# Fitting a nanobody to a helical face of a tetratricopeptide repeat protein

This site asks a binder to cover exposed leucine and aromatic side chains while also accommodating the arginines and acidic residues around them. It lies on the helices of a tetratricopeptide repeat-containing protein from unclassified Candidatus Kentron, and the binder is a 119-residue nanobody.

Target sequence: MTIITVMSLAIITVTLSDQETANKKSLLMRLNELGSSALARGRLEIAEDYHQRALIIGKELDDEREIALSLINLGLVANFREELDKAEEYYQRAFAISERLEYKKGMARSLFGFGLLSLDRKDPASARNYWQR

Starting nanobody: QVQLVESGGGLVQPGGSLRLSCAASGSDIIILYAGWYRQAPGEQRESVASMAGRGGTDYADSVKGRFTISRDNAKNTVALQMNSLKPEDTAVYYCHAYILSPSDWDGYWGQGTQVTVSS

Folding the sequences together gives this model.
């Protein structure tokens, strides 16, 4: 096999890997959309399943921003299921990732989630503080 | 396309009541958080009442016991029942909500509705 042939196979392999990554990313986004739609319709177990599957793909891709967003979505589902300690754990995990990455969207959404929890726990002062951040 | 539309404002005498309504348009949406804010001429916009998606509420001290925030998830509406109105309640009232849709979630403001309390 010539040097040119080896370089060509390497280029093809990288291109196919990029396409597989793009396909998984698209599926991740679709799963999160389906999960959000399920939550809006009150189908809490279905919503959790979709977001958990998105989280798995995020971990497979080592895409920490998508992992954080999927955790936030799971936090919202747990919040609506009245599993407030579980929701807090999800938001804390997402915030830790987002803070390390300086990912402003993830930080803002995690803080919003903490605000929702504070209201449901009848601590409105803490909720106002989270929303202002 | 999500939009918030307020209604129910108007002129009322002191001691009277008004009910403000805020309707969110869109399919497959849910209100995660909603609140009412007010702004009098020359003043800063201030929070009046807020409600989380599960029903947790918060009220400004100046309206506690007189105003009640509520919502109807079937109609995607949030309402503010205002009782025992005073002249100092005169302001433009704005609805603010964070709304989940299938593609994302974001915050929205209504255009405002005038409430005037005068003797």

Numbering is sequential along each chain and follows no antibody scheme. Each round mutates the baseline, meaning the best design so far. Structures and outcomes are computed rather than measured, with each binding change reflecting how a structure prediction model rates that variant's interface.

## Round 1: W105M

With W105M in CDR3, the nanobody is predicted to bind more tightly. Like tryptophan, methionine lies against the target's Arg109 and Phe112 and makes a backbone hydrogen bond to Arg109. It also reaches target Leu76, perhaps because a flexible chain fits this surface more easily than a rigid ring system. The mutation enters the baseline.

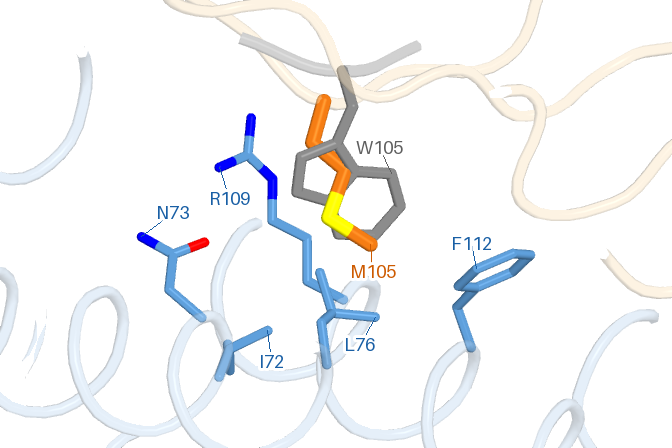
W105M, with the old side chain in gray, the new one in orange, and target residues including Leu76, Arg109 and Phe112 in blue. Each close-up shows one of several predicted models, with close polar atoms joined by dashes; the text follows the consensus of the predictions, so the two can differ.

## Round 2: Y98R

Y98R in CDR3 leaves predicted binding essentially unchanged. Tyrosine and arginine both rest against the target's Phe112, which suggests that this contact does not require an aromatic partner. The baseline keeps Tyr98.

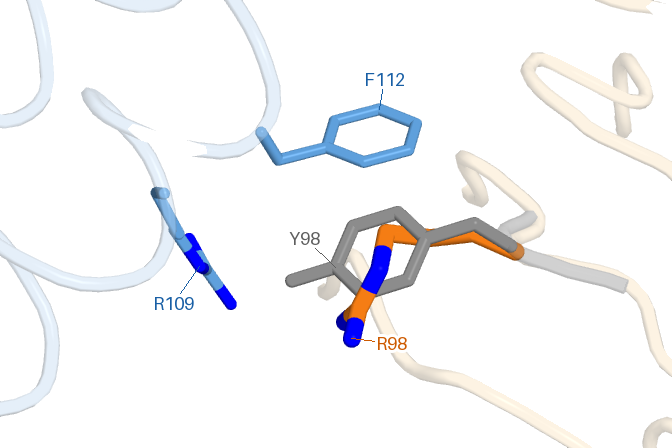
Y98R beside the target's Arg109 and Phe112.

## Round 3: L32T and A52S

Combining L32T in CDR1 with A52S in CDR2 reduces predicted binding. The binder's Leu32 touches target Leu76, Phe80 and Phe112, whereas threonine keeps only Phe112 and adds Leu116. Serine loses alanine's contact with target Leu119. The nanobody also shifts, trading several contacts and breaking the salt bridge from its Asp104 to target Arg109.

Both mutations put hydroxyl groups at positions facing nonpolar surface, a plausible cost, though their effects cannot be separated. Neither is kept.

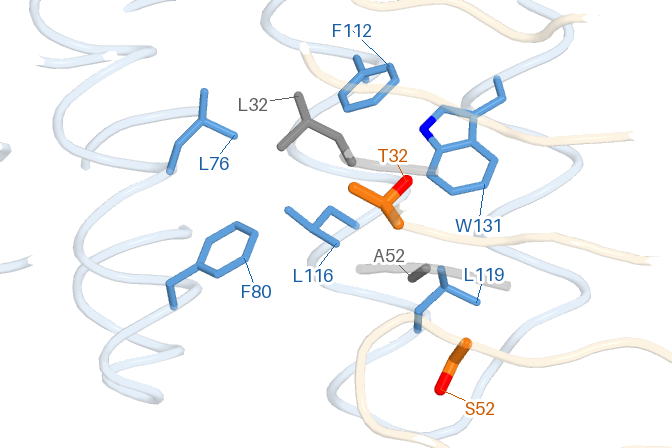
L32T and A52S with target residues including Leu76, Phe80, Phe112 and Leu119.

## Round 4: R54S

The CDR2 mutation R54S is predicted to be helpful. Arginine forms salt bridges with the target's Glu82 and Asp120, hydrogen-bonds to the backbone of Asn79 and leans on Phe80. Serine replaces all this with a hydrogen bond to Asp120. The backbone of binder Gly56 now bonds to Asp120 too, while binder Met105 loses its backbone bond to target Arg109.

A small side chain may let the loop settle against the aspartate, and exposed salt bridges often yield little once desolvation is paid for. Ser54 is carried forward.

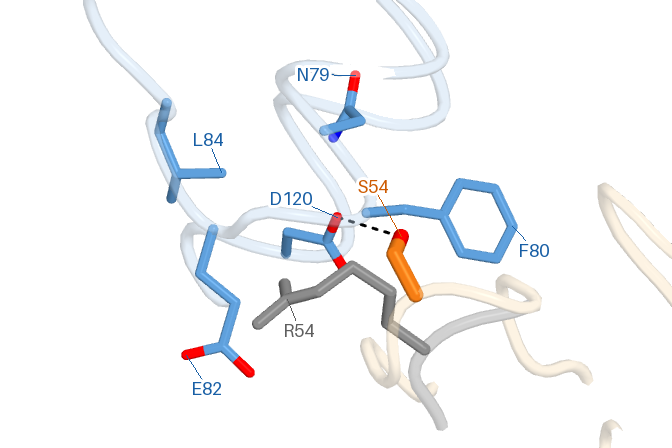
R54S near the target's Asn79, Phe80, Glu82 and Asp120.

## Round 5: A52I

A52I in CDR2 is predicted to be harmful. Isoleucine extends alanine's contact with target Leu119 to Leu116 and Trp131, and binder Met105 regains its backbone bond. However, the binder's Tyr33, Gly56 and Asp58 lose their respective interactions with target Leu119, Asp120 and Pro124. The branched side chain probably gains its packing by displacing its neighbors, and Ala52 stays.

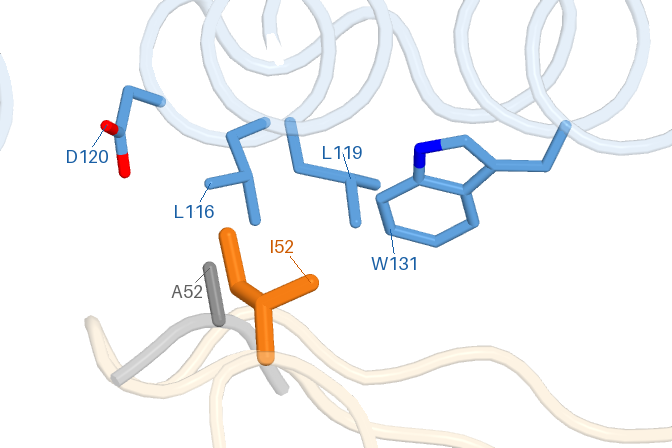
A52I among the target's Leu116, Leu119, Asp120 and Trp131.

## Round 6: G56P

A nanobody carrying G56P in CDR2 is predicted to bind more weakly. Proline sits against the target's Leu119 and Asp120, and binder Met105 picks up target Leu76, but glycine's backbone hydrogen bond to Asp120 disappears. Proline has no amide hydrogen to donate, and the added packing apparently does not compensate. The baseline retains glycine.

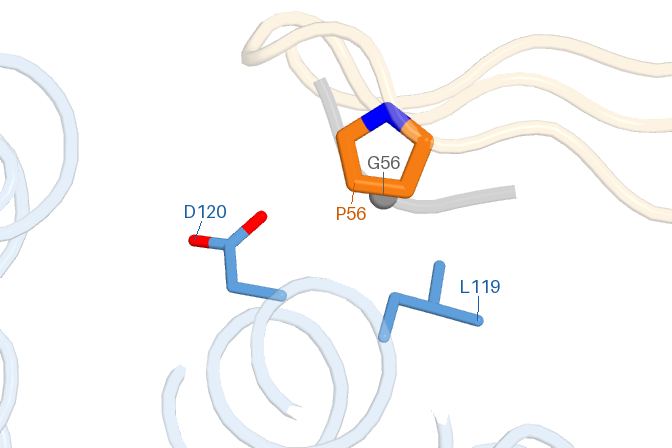
G56P next to the target's Leu119 and Asp120.

## Round 7: I30A

I30A in CDR1 is predicted to be harmless, though it brings no gain. Alanine keeps isoleucine's contact with target Ala40 but no longer reaches Phe80, which the binder's Ser54 now touches. Bulk at position 30 therefore seems dispensable. The baseline continues with Ile30.

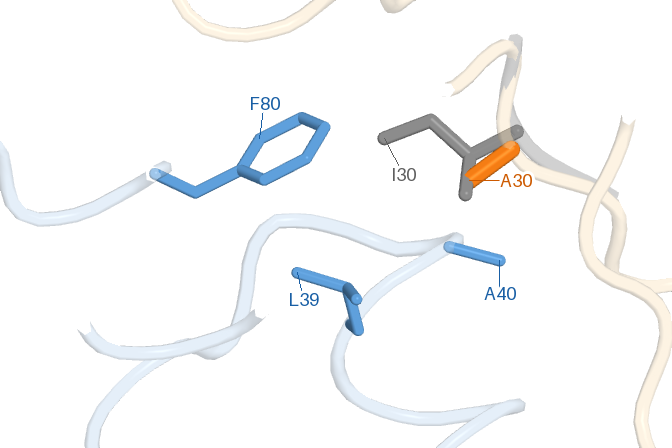
I30A with the target's Leu39, Ala40 and Phe80.

## Round 8: Y33F and Y98R

Predicted binding is improved when Y33F in CDR1 accompanies Y98R in CDR3. Phe33 keeps tyrosine's contacts with the target's Phe112, Leu119 and Trp131 and adds Leu116. Binder position 98 still rests on Phe112.

Since Y98R alone makes little difference in round 2, Y33F is the likelier contributor, although that comparison uses an earlier baseline. Removing the hydroxyl may suit the ring's nonpolar surroundings. Both mutations join the baseline.

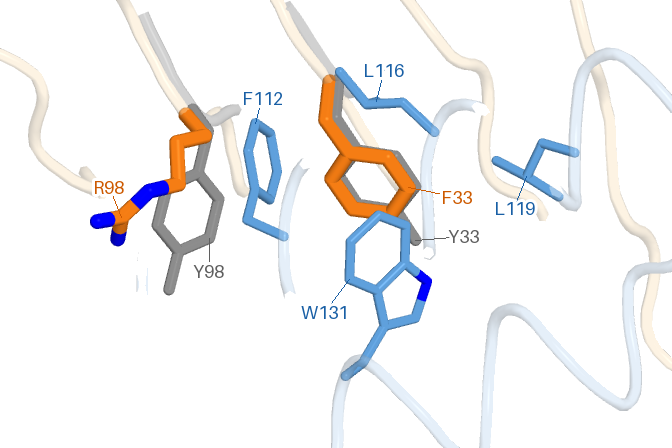
Y33F and Y98R with the target's Phe112, Leu116, Leu119 and Trp131.

## Round 9: S54K and G55S

Together, S54K and G55S in CDR2 sharply reduce predicted binding. Lysine trades serine's hydrogen bond to target Asp120 for a salt bridge with Glu82, and binder position 55 loses its glancing contact with Asp120. Binder Gly56 also releases Asp120 and Phe33 leaves target Leu116, although Ile30 gains target Leu39.

As with arginine, a long cation at position 54 appears a poor substitute for short hydrogen bonds, but losing a flexible glycine could matter too. The pair is discarded.

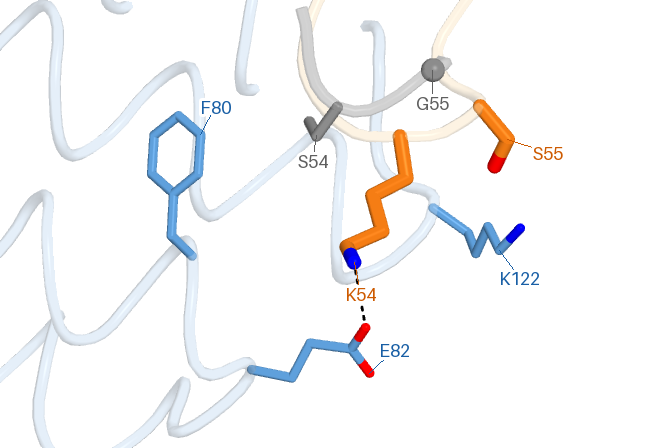
S54K and G55S near target Phe80, Glu82 and Lys122, with the old binder laid onto the new pose.

## Round 10: I30P and I31F

The CDR1 pair I30P and I31F is predicted to be very harmful. Proline holds target Ala40 but loses Phe80, and phenylalanine finds no stable partner where Ile31 grazes Phe80. Nearby, binder Asp28 loses its packing against target Ser37 and its salt bridge with Arg41.

Alanine at position 30 gives up Phe80 without penalty, so a distorted loop is a likelier explanation, and either mutation could cause it. The baseline stands.

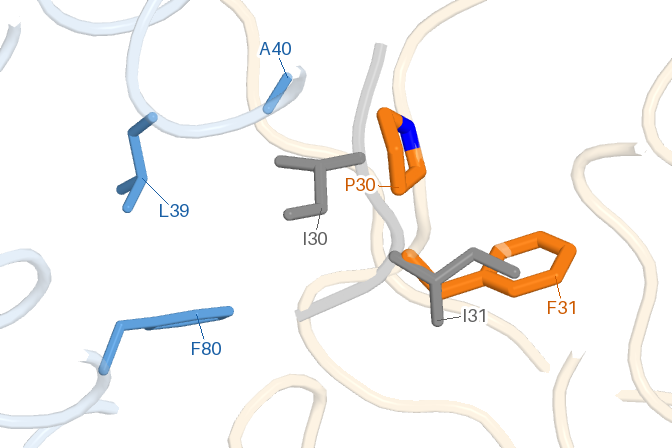
I30P and I31F beside the target's Leu39, Ala40 and Phe80.

## Round 11: G53P

With G53P in CDR2, the nanobody is predicted to bind far more weakly. Glycine only brushes target Phe80, and the variant cannot be placed reliably, so contacts do not explain the loss. Proline may forbid a backbone shape the loop needs. The mutation is dropped.

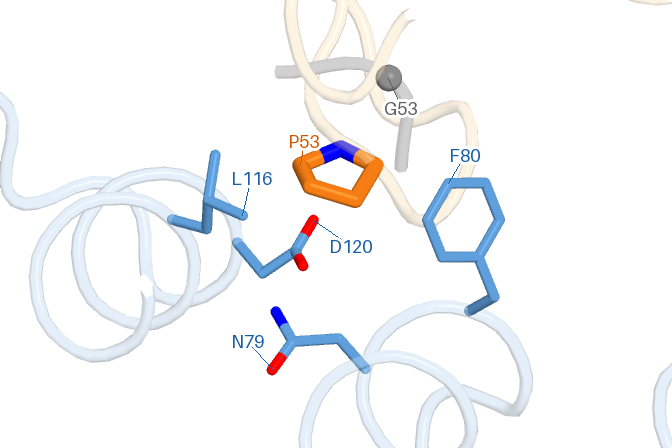
G53P with the target's Asn79, Phe80, Leu116 and Asp120.

## Round 12: I30P and G56I

Predicted binding is greatly reduced by I30P in CDR1 together with G56I in CDR2. In the baseline, Ile30 touches target Ala40 and Phe80, and Gly56 bonds to target Asp120. The variant has no trustworthy modelled arrangement to compare, and the loss cannot be assigned to either mutation. Neither is adopted.

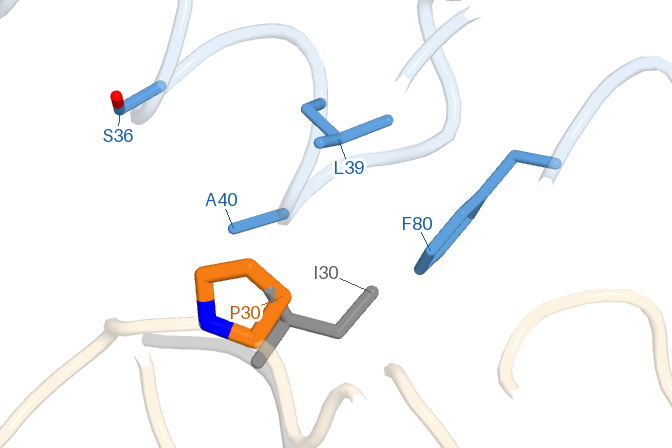
I30P near the target's Ser36, Leu39, Ala40 and Phe80.

## Round 13: G56Q

On its own, G56Q in CDR2 is predicted to be strongly harmful. Glutamine meets target Lys122, and the backbone bond to Asp120 is lost. The nanobody moves: despite some new contacts, its Leu32 leaves target Leu76 and its Phe33 leaves target Phe112 and Leu116. Alongside G56P, this suggests that a side chain here hinders the backbone's approach to Asp120. Gly56 remains.

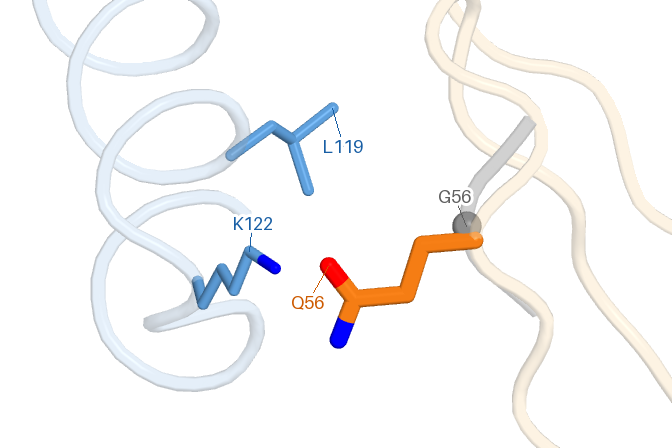
G56Q with target Leu119 and Lys122, the old binder superimposed on the new pose.

## Round 14: G53V and P102N

The variant with G53V in CDR2 and P102N in CDR3 is predicted to bind much more weakly. Valine turns glycine's faint contact into packing against target Asn79, Phe80 and Leu116, and binder Ser54 gains a backbone bond to target Asp120. Where proline rests on target Glu33, asparagine only skims Glu33 and Ser36, and binder Asp104 loses its salt bridge with target Arg109.

Strain in CDR2, a loosened CDR3 or both might outweigh the new contacts. Both mutations are set aside.

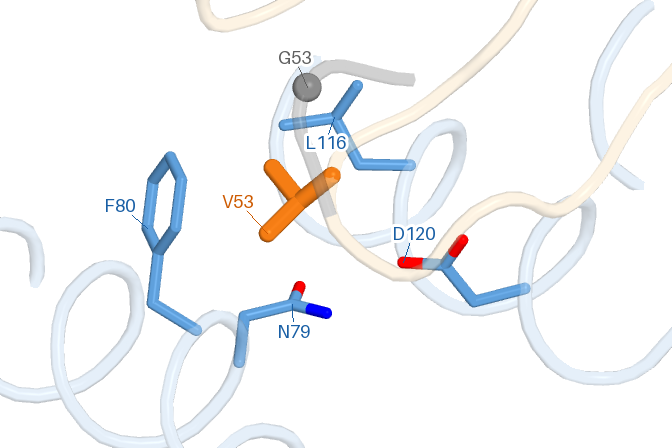
G53V among the target's Asn79, Phe80, Leu116 and Asp120.

## Round 15: L32P

L32P in CDR1 severely reduces predicted binding. Leucine spans the target's Leu76, Phe80 and Phe112, while no dependable placement emerges for the proline variant. Proline probably sacrifices that reach and may also bend the loop. Leu32 is retained.

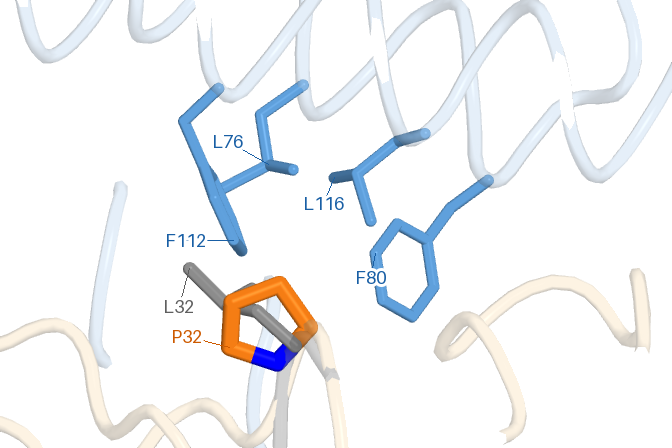
L32P with the target's Leu76, Phe80, Phe112 and Leu116.

## The resulting design

The best design is the baseline from round 8, carrying Y33F, R54S, Y98R and W105M. It is predicted to bind far more tightly than the starting nanobody, and its interface is modelled with confidence.

Final sequence: QVQLVESGGGLVQPGGSLRLSCAASGSDIIILFAGWYRQAPGEQRESVASMAGSGGTDYADSVKGRFTISRDNAKNTVALQMNSLKPEDTAVYYCHARILSPSDMDGYWGQGTQVTVSS

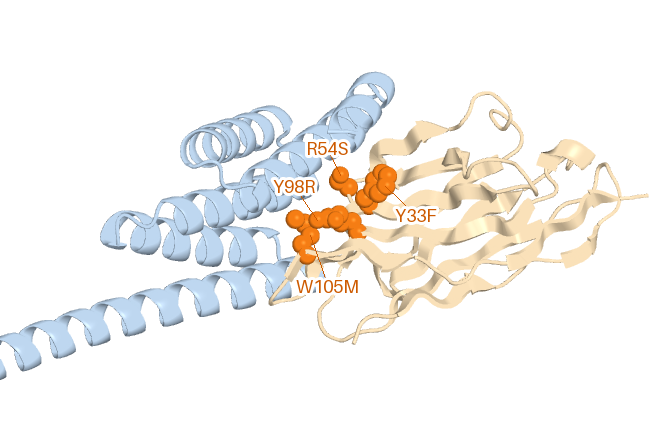
The final complex, with the target in pale blue, the binder in pale orange, and side chains that differ from the start as orange spheres.

## What this target wants from a binder

The predictions favor a closely fitted nonpolar core. Binder Leu32 covers target Leu76, Phe80 and Phe112, while binder Phe33 covers Phe112, Leu116, Leu119 and Trp131. Alanine is preferred to isoleucine at binder position 52, and methionine to tryptophan at 105. Positions 30 and 98 are more permissive, accepting isoleucine or alanine and tyrosine or arginine, respectively.

Beside target Asp120, the predictions favor a compact, glycine-rich CDR2 that hydrogen-bonds through Ser54 and the Gly56 backbone. The binder's Asp28, Asp58 and Asp104 pair with target Arg41, Arg128 and Arg109, although no round tests these aspartates directly.

The predictions argue against long cations at binder position 54, replacing Gly56, and proline at 32 or 53. Paired mutations also cast doubt on polar residues at 32 and 52 and on proline at 30. Extra contacts are not enough to improve predicted binding when they come at the expense of the core or the hydrogen bonds to target Asp120.